Scientist: The target is the Spiroplasma ribonuclease P protein component.

Its sequence is: MKKKYIVKKNHEFQEIIGLRVFIKTDPYYIYFRKNNLNYPRFGISVGKKLGNAVLRNKVRRQIRSMITIDPNLNIQGYDYIIIVKKNYFKNSYFINKEVLLKNLKK

The starting nanobody is: QVQLQESGGGLVQAGGSLRLSCAASAAISSFAMVGWYRQAPGKERAAAAAATNSGRTFAADSVKGRFTISRDNAKNTVYLQMNSLKPEDTAVYYCAAAYEYYGPFDYWGQGTQVTVSS

Here is the predicted structure of the unmutated complex.
Amino acid sequence: MKKKYIVKKNHEFQEIIGLRVFIKTDPYYIYFRKNNLNYPRFGISVGKKLGNAVLRNKVRRQIRSMITIDPNLNIQGYDYIIIVKKNYFKNSYFINKEVLLKNLKK
Amino acid sequence: QVQLQESGGGLVQAGGSLRLSCAASAAISSFAMVGWYRQAPGKERAAAAAATNSGRTFAADSVKGRFTISRDNAKNTVYLQMNSLKPEDTAVYYCAAAYEYYGPFDYWGQGTQVTVSS
């Protein structure tokens, strides 16, 4: 788990989502913005309406695993904010991973 | 059924300024986000600027330092001040508003044409 791949600061998080440039998918809104780095960074948001803290932390761990396990993160330097939607829970981990990775190359 | 109506577009020479206005039929203080988007001929609609209800603003890299979004809650109006205009700023400009911080905008205006001549 590399700290350099994580969007941690609230102001950076807000900068990425602020222009509302995103891809709508069944399990996610995926916000993105070019960065000045040679590598991608990721932020994950799981809203309180989706479940309790234990469930939300489980979802964050699942999504981090989806990204970390795929070494084909040779995507251009973009910052991504992944907003989890209700339908995440209606799909398998495998389907949610396929949807996520499919949308990171743009 | 909120309506957004843009005005202030037109023809301007490069280097000039325009101020776009977006009048809302409902209180703009109720929107978490407002924004201005533009669509140039043959291109997809792209973000220009956006603002939160707390006053935080964002601008696309292509317009940073030249475009400023603002709100006037008393007049129920969103503005886009455009300075140092360039021919590549030529586009239809759309006002947009959303009740939620994340996700798609709930309302869009009909658009106003801005043409920047050399």

All structures here are computed models, and the binding outcomes are predicted from them rather than measured.

The first step changes binder Ala98, numbered sequentially along the chain, to Ser. This CDR3 alanine just grazes target Arg20. What is the expected affinity change?

Colleague: A decrease, so the starting design remains the parent sequence, on which each substitution is made. The variant cannot be placed reliably on the target, but a hydroxyl may be awkward to accommodate here.

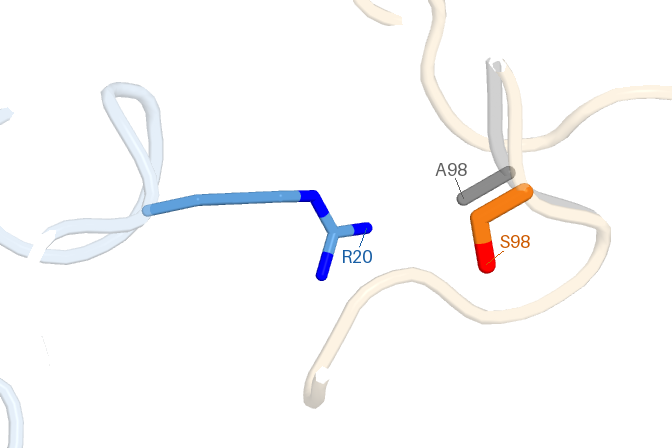
Binder Ala98 to Ser, with the old side chain gray, the new one orange and target Arg20 blue. Each close-up shows one of several predicted models, with close polar atoms joined by dashes; the description keeps to bonds found in a majority of the models.

Scientist: Binder Tyr101, also in CDR3, rests against target Ile17 and makes a backbone hydrogen bond to target Arg20. Does binding survive Tyr101 to Ser intact?

Colleague: No, it is predicted to weaken, and the binding geometry becomes uncertain. Serine offers the same backbone groups, so the missing ring is a likely cause.

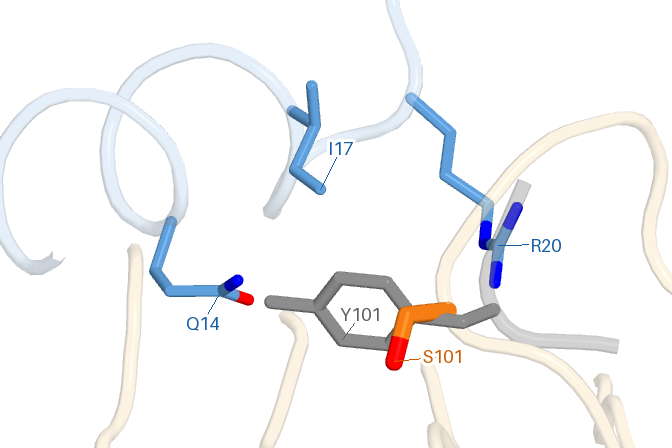
Binder Tyr101 to Ser, with target Gln14, Ile17 and Arg20.

Scientist: Does the Tyr101 to Thr variant, altering that same contact with target Ile17, lose affinity?

Colleague: Yes, predicted affinity is lost, and no clear placement emerges. Threonine's extra methyl group is probably a poor replacement for a broad aromatic face.

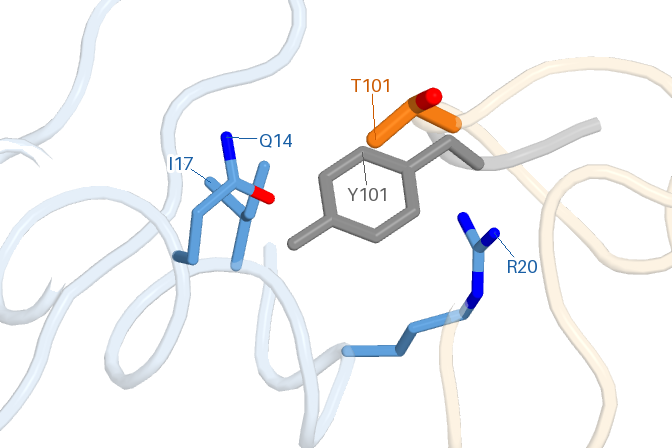
Binder Tyr101 to Thr, with target Gln14, Ile17 and Arg20.

Scientist: Neighboring binder Tyr102 touches target Ile17 and Ile83, and its backbone hydrogen-bonds to target Arg20. Should Tyr102 to Trp bind worse than the parent sequence?

Colleague: Yes, it is expected to bind worse. Its contacts are unresolved, though the larger indole may fit poorly against the two isoleucines.

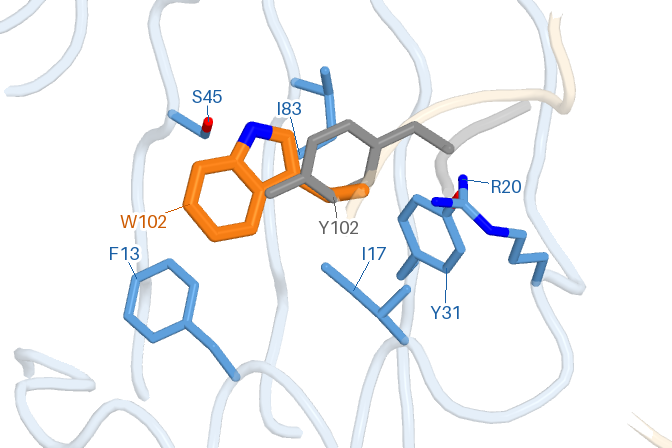
Binder Tyr102 to Trp, with target residues including Ile17, Arg20 and Ile83.

Scientist: Back at the binder alanine that brushes target Arg20, would Ala98 to Gly make binding weaker or stronger?

Colleague: Weaker, the prediction says, with no dependable bound arrangement. Since serine also loses, alanine may offer a useful compromise: small and nonpolar, yet less flexible than glycine.

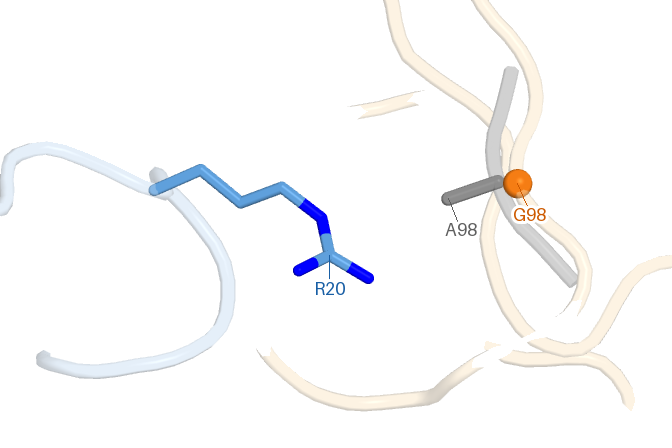
Binder Ala98 to Gly, near target Arg20.

Scientist: Binder Phe105 in CDR3 lies against target Arg20. What is the expected affinity change for Phe105 to Pro?

Colleague: A large decrease, leaving the complex poorly defined. Proline removes an aromatic surface suited to arginine and restricts the backbone, and either could hurt.

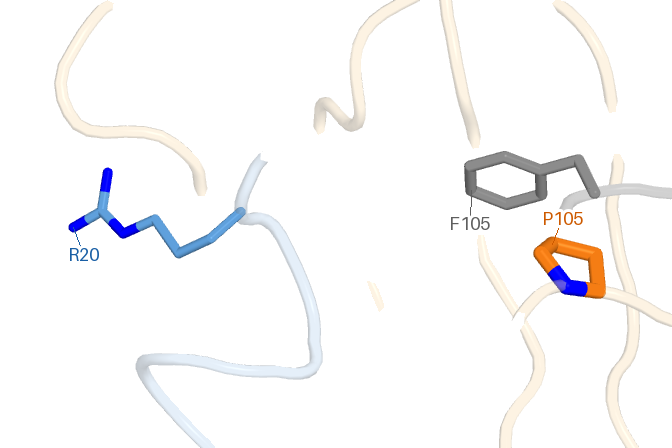
Binder Phe105 to Pro, beside target Arg20.

Scientist: The backbone of binder Gly103 in CDR3 hydrogen-bonds to target Arg20 and Tyr31. Does binding survive Gly103 to Lys intact?

Colleague: No, modelled binding weakens, and the new contacts cannot be assigned. A side chain may crowd the loop or disfavor the shape those bonds require.

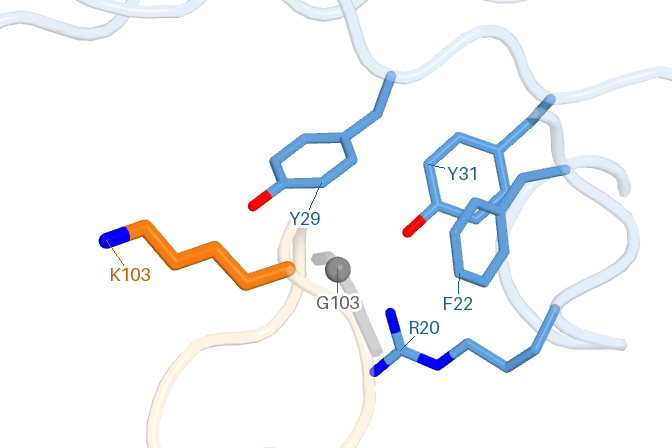
Binder Gly103 to Lys, with target Arg20, Phe22, Tyr29 and Tyr31.

Scientist: Binder Tyr101 to Leu replaces the ring on target Ile17 with a branched hydrocarbon. Does this variant lose affinity?

Colleague: Yes, computed affinity falls, and the binder's position is uncertain. Leucine ordinarily suits isoleucine, which suggests that hydrophobicity alone is insufficient here.

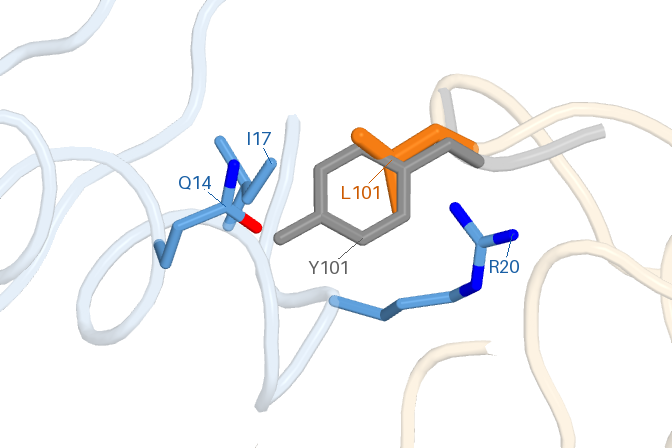
Binder Tyr101 to Leu, with target Gln14, Ile17 and Arg20.

Scientist: Binder Tyr101 to Phe keeps the ring that meets target Ile17 and removes the hydroxyl. Should it bind worse than the parent sequence?

Colleague: Yes, worse by prediction, again without a trustworthy placement. The hydroxyl therefore seems to matter, although the starting contacts do not explain why.

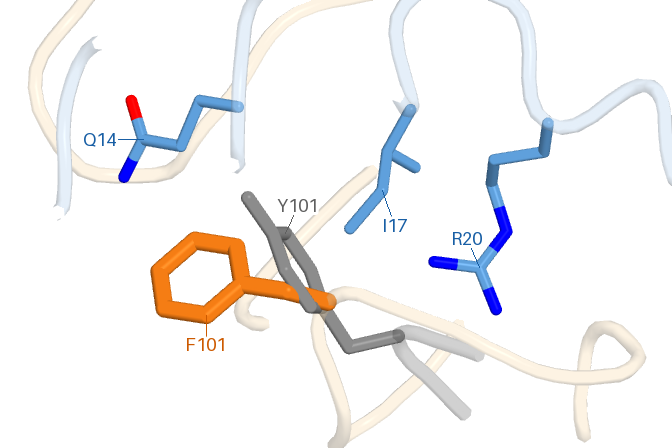
Binder Tyr101 to Phe, with target Gln14, Ile17 and Arg20.

Scientist: At that same position beside target Ile17, would binder Tyr101 to Asp make binding weaker or stronger?

Colleague: Much weaker, as modelled, with the interface unresolved. Aspartate loses the ring and would bring a charge near a nonpolar side chain, probably adding a cost for shedding water.

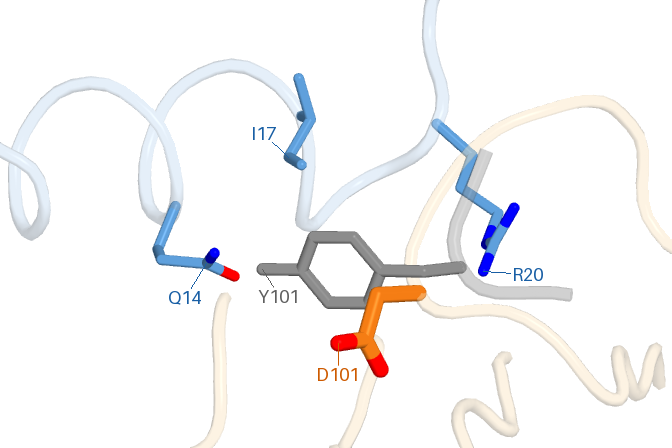
Binder Tyr101 to Asp, with target Gln14, Ile17 and Arg20.

Scientist: What affinity change is expected for binder Gly103 to Tyr, where the backbone bonds to target Arg20 and Tyr31?

Colleague: A decrease, and no convincing bound geometry. Lysine and tyrosine differ greatly yet both lose, suggesting that this position needs glycine's small size or backbone freedom.

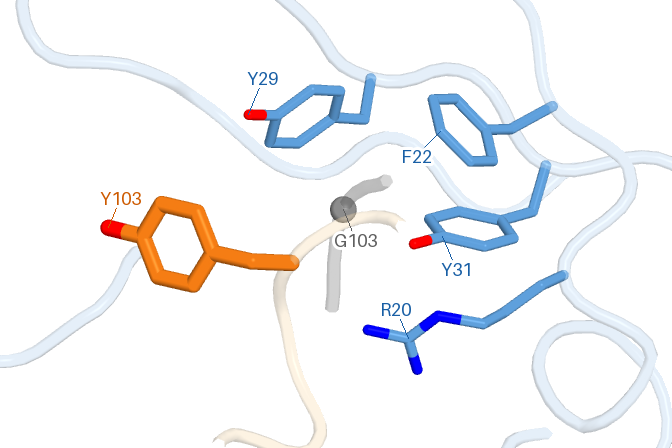
Binder Gly103 to Tyr, overlaid on the parent sequence's pose, with target Arg20, Phe22, Tyr29 and Tyr31.

Scientist: Does binding survive Tyr102 to Ile intact, exchanging the binder ring against target Ile17 and Ile83 for an aliphatic group?

Colleague: No, it is predicted to weaken. The new packing is unclear, but with tryptophan also losing, shape probably counts for more than general hydrophobicity.

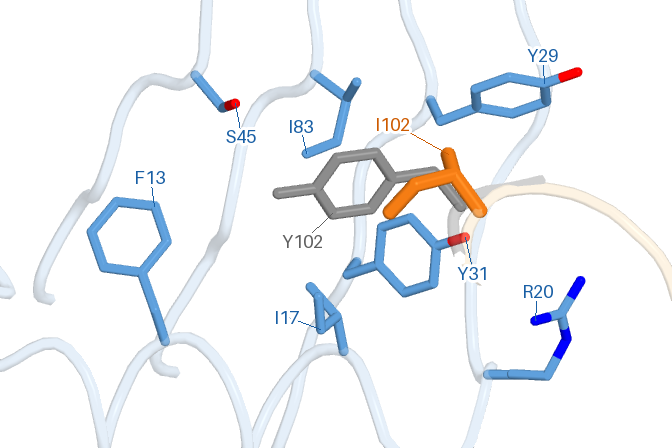
Binder Tyr102 to Ile, with target residues including Ile17, Tyr29 and Ile83.

Scientist: Does binder Tyr102 to Asn, facing those same target isoleucines, lose affinity?

Colleague: Yes, the predicted loss is large, and the binder has no well-defined position. A short polar amide probably covers this nonpolar patch even less well than the hydrophobic replacements.

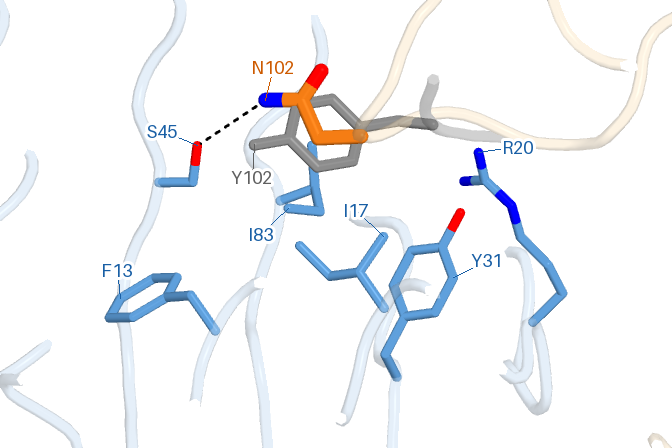
Binder Tyr102 to Asn, with target residues including Phe13, Ile17 and Ile83.

Scientist: Binder Thr52 in CDR2 makes no consistent contact with the target. Should Thr52 to Asp bind worse than the parent sequence?

Colleague: No, it is predicted to bind better, so Asp52 joins the parent sequence. It makes no lasting target contact either, and binder Arg56 loses its hydrogen bond to target Gln14, so the contacts do not explain the gain. A negative charge might complement this lysine- and arginine-rich target, or influence the shape of CDR2.

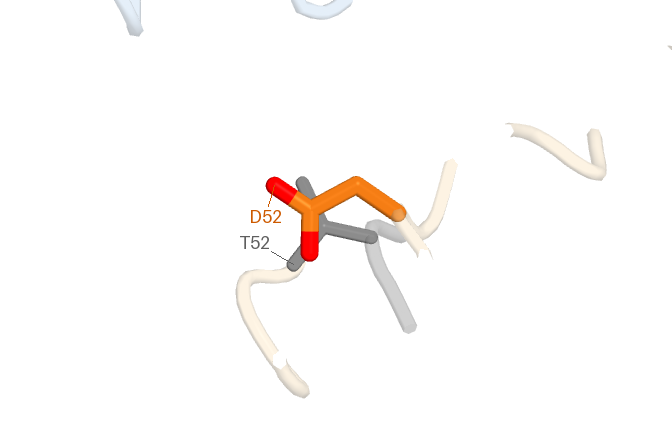
Binder Thr52 to Asp, with no target residue close enough to draw.

Scientist: Binder Glu100 in CDR3 hydrogen-bonds through its backbone to target Arg20. Would Glu100 to Gln bind more weakly than the new parent sequence, or more strongly?

Colleague: Far more weakly, according to the prediction, so Glu100 stays. The variant's geometry is uncertain. Glutamine is similar in size and could make the same backbone bond, which points to the negative charge as the useful feature.

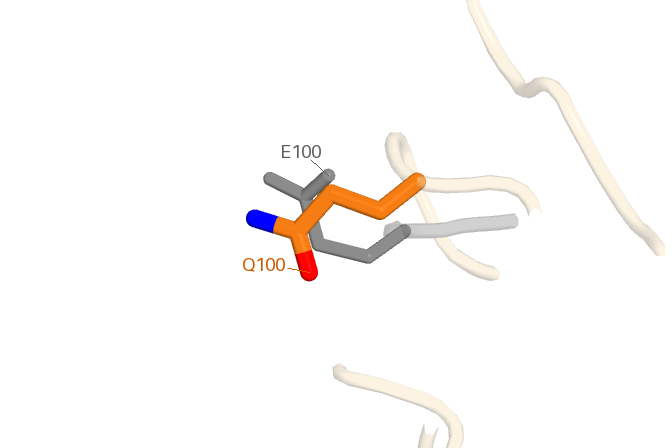
Binder Glu100 to Gln, with no target residue close enough to draw.

Scientist: Binder Phe105 to Tyr adds a hydroxyl to the ring against target Arg20. What is the expected affinity change?

Colleague: An increase, and Tyr105 is carried forward alongside Asp52. It still rests on target Arg20, with no new partner to explain the gain. Tyrosine keeps the aromatic face that proline lacks, and its more polar ring may suit the arginine's surroundings better.

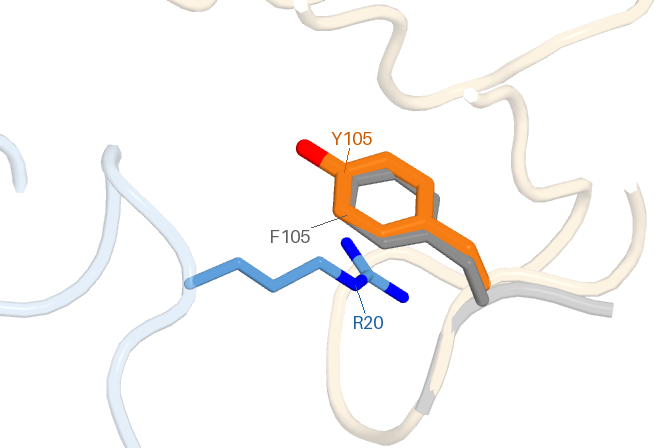
Binder Phe105 to Tyr, beside target Arg20.

Scientist: Binder Phe58 in CDR2 lies across target Gln14, Glu15, Gly18 and Leu19. Does binding survive Phe58 to Tyr intact?

Colleague: No, predicted binding weakens, so Phe58 stays. Tyrosine touches the same residues, and binder Tyr102 gains contact with target Tyr29, so the contacts leave the loss unexplained. Perhaps the hydroxyl is partly buried against the target helix without a good partner.

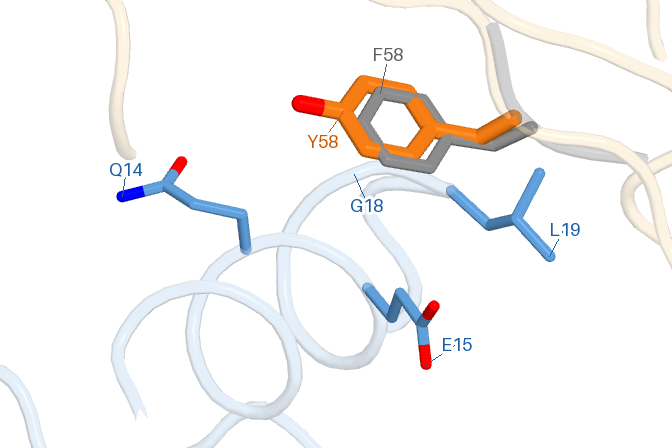
Binder Phe58 to Tyr, with target Gln14, Glu15, Gly18 and Leu19.

Scientist: Binder Met33 in CDR1 sits against target Gly18 and Arg20. Does the Met33 to Phe variant lose affinity?

Colleague: No, it gains a great deal of predicted affinity and becomes the parent sequence. Phe33 meets the same residues, while binder Tyr102 picks up target Tyr29 and loses its backbone bond to target Arg20. Glycine leaves the helix surface exposed, and a flat, rigid ring may cover it better than flexible methionine.

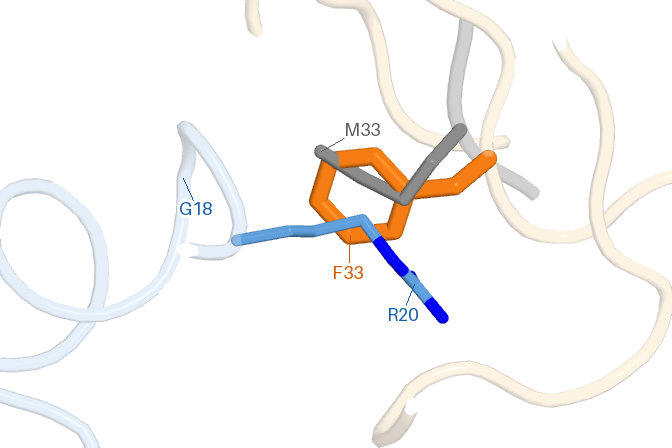
Binder Met33 to Phe, with target Gly18 and Arg20.

Scientist: Binder Tyr102 now nestles among target Phe13, Ile17, Tyr29, Tyr31 and Ile83. Should Tyr102 to Met bind worse than the parent sequence?

Colleague: Yes, it is expected to bind far worse. Methionine loses target Tyr29 while reaching the other residues. A flexible chain probably cannot reproduce the ring's fit in this aromatic and aliphatic patch, consistent with the other replacements here.

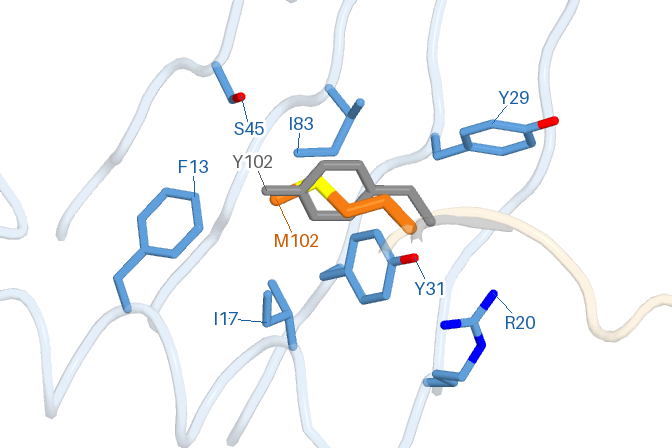
Binder Tyr102 to Met, with target residues including Phe13, Ile17, Tyr29, Tyr31 and Ile83.

Scientist: Which design comes out best overall?

Colleague: The one combining Thr52 to Asp, Phe105 to Tyr and Met33 to Phe. It is predicted to bind far better than the starting nanobody, and its interface is modelled with confidence.

Its sequence is: QVQLQESGGGLVQAGGSLRLSCAASAAISSFAFVGWYRQAPGKERAAAAAADNSGRTFAADSVKGRFTISRDNAKNTVYLQMNSLKPEDTAVYYCAAAYEYYGPYDYWGQGTQVTVSS

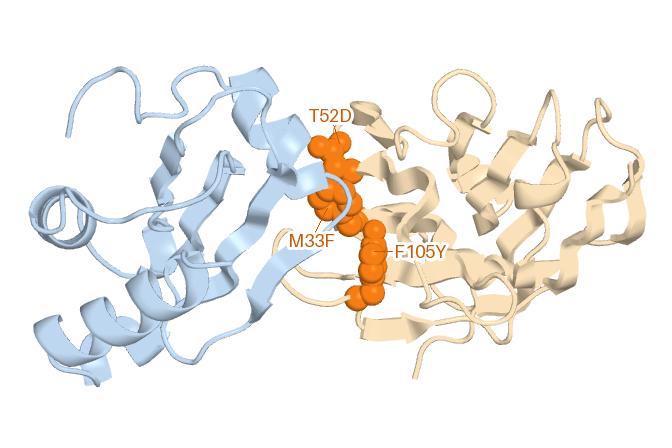
The final complex, with the target pale blue, the binder pale orange, and binder Phe33, Asp52 and Tyr105 as orange spheres.

Scientist: What does this target want from a binder?

Colleague: The predictions favor surrounding target Arg20 with aromatic rings and backbone hydrogen bonds. Binder Phe33 and Tyr105 supply the rings, while Glu100, Tyr101, Gly103 and Pro104 supply the bonds. Binder Pro104 also lies against target Phe22 and Tyr29, though no step tests it.

Elsewhere, the particular ring matters. Binder position 102 favors tyrosine for the patch around target Ile17 and Ile83. So does position 101, which touches target Ile17 and, in the final model, hydrogen-bonds to target Gln14, a possible reason phenylalanine falls short there. Binder position 58 instead prefers phenylalanine to tyrosine at the end of the target helix. Acidic side chains are favored at binder positions 52 and 100, possibly through longer-range attraction.

The predictions argue for keeping binder Ala98 and Gly103, and against replacing either Tyr101 or Tyr102. Above all, they disfavor glutamine at binder position 100, aspartate at 101, asparagine or methionine at 102, and proline at 105.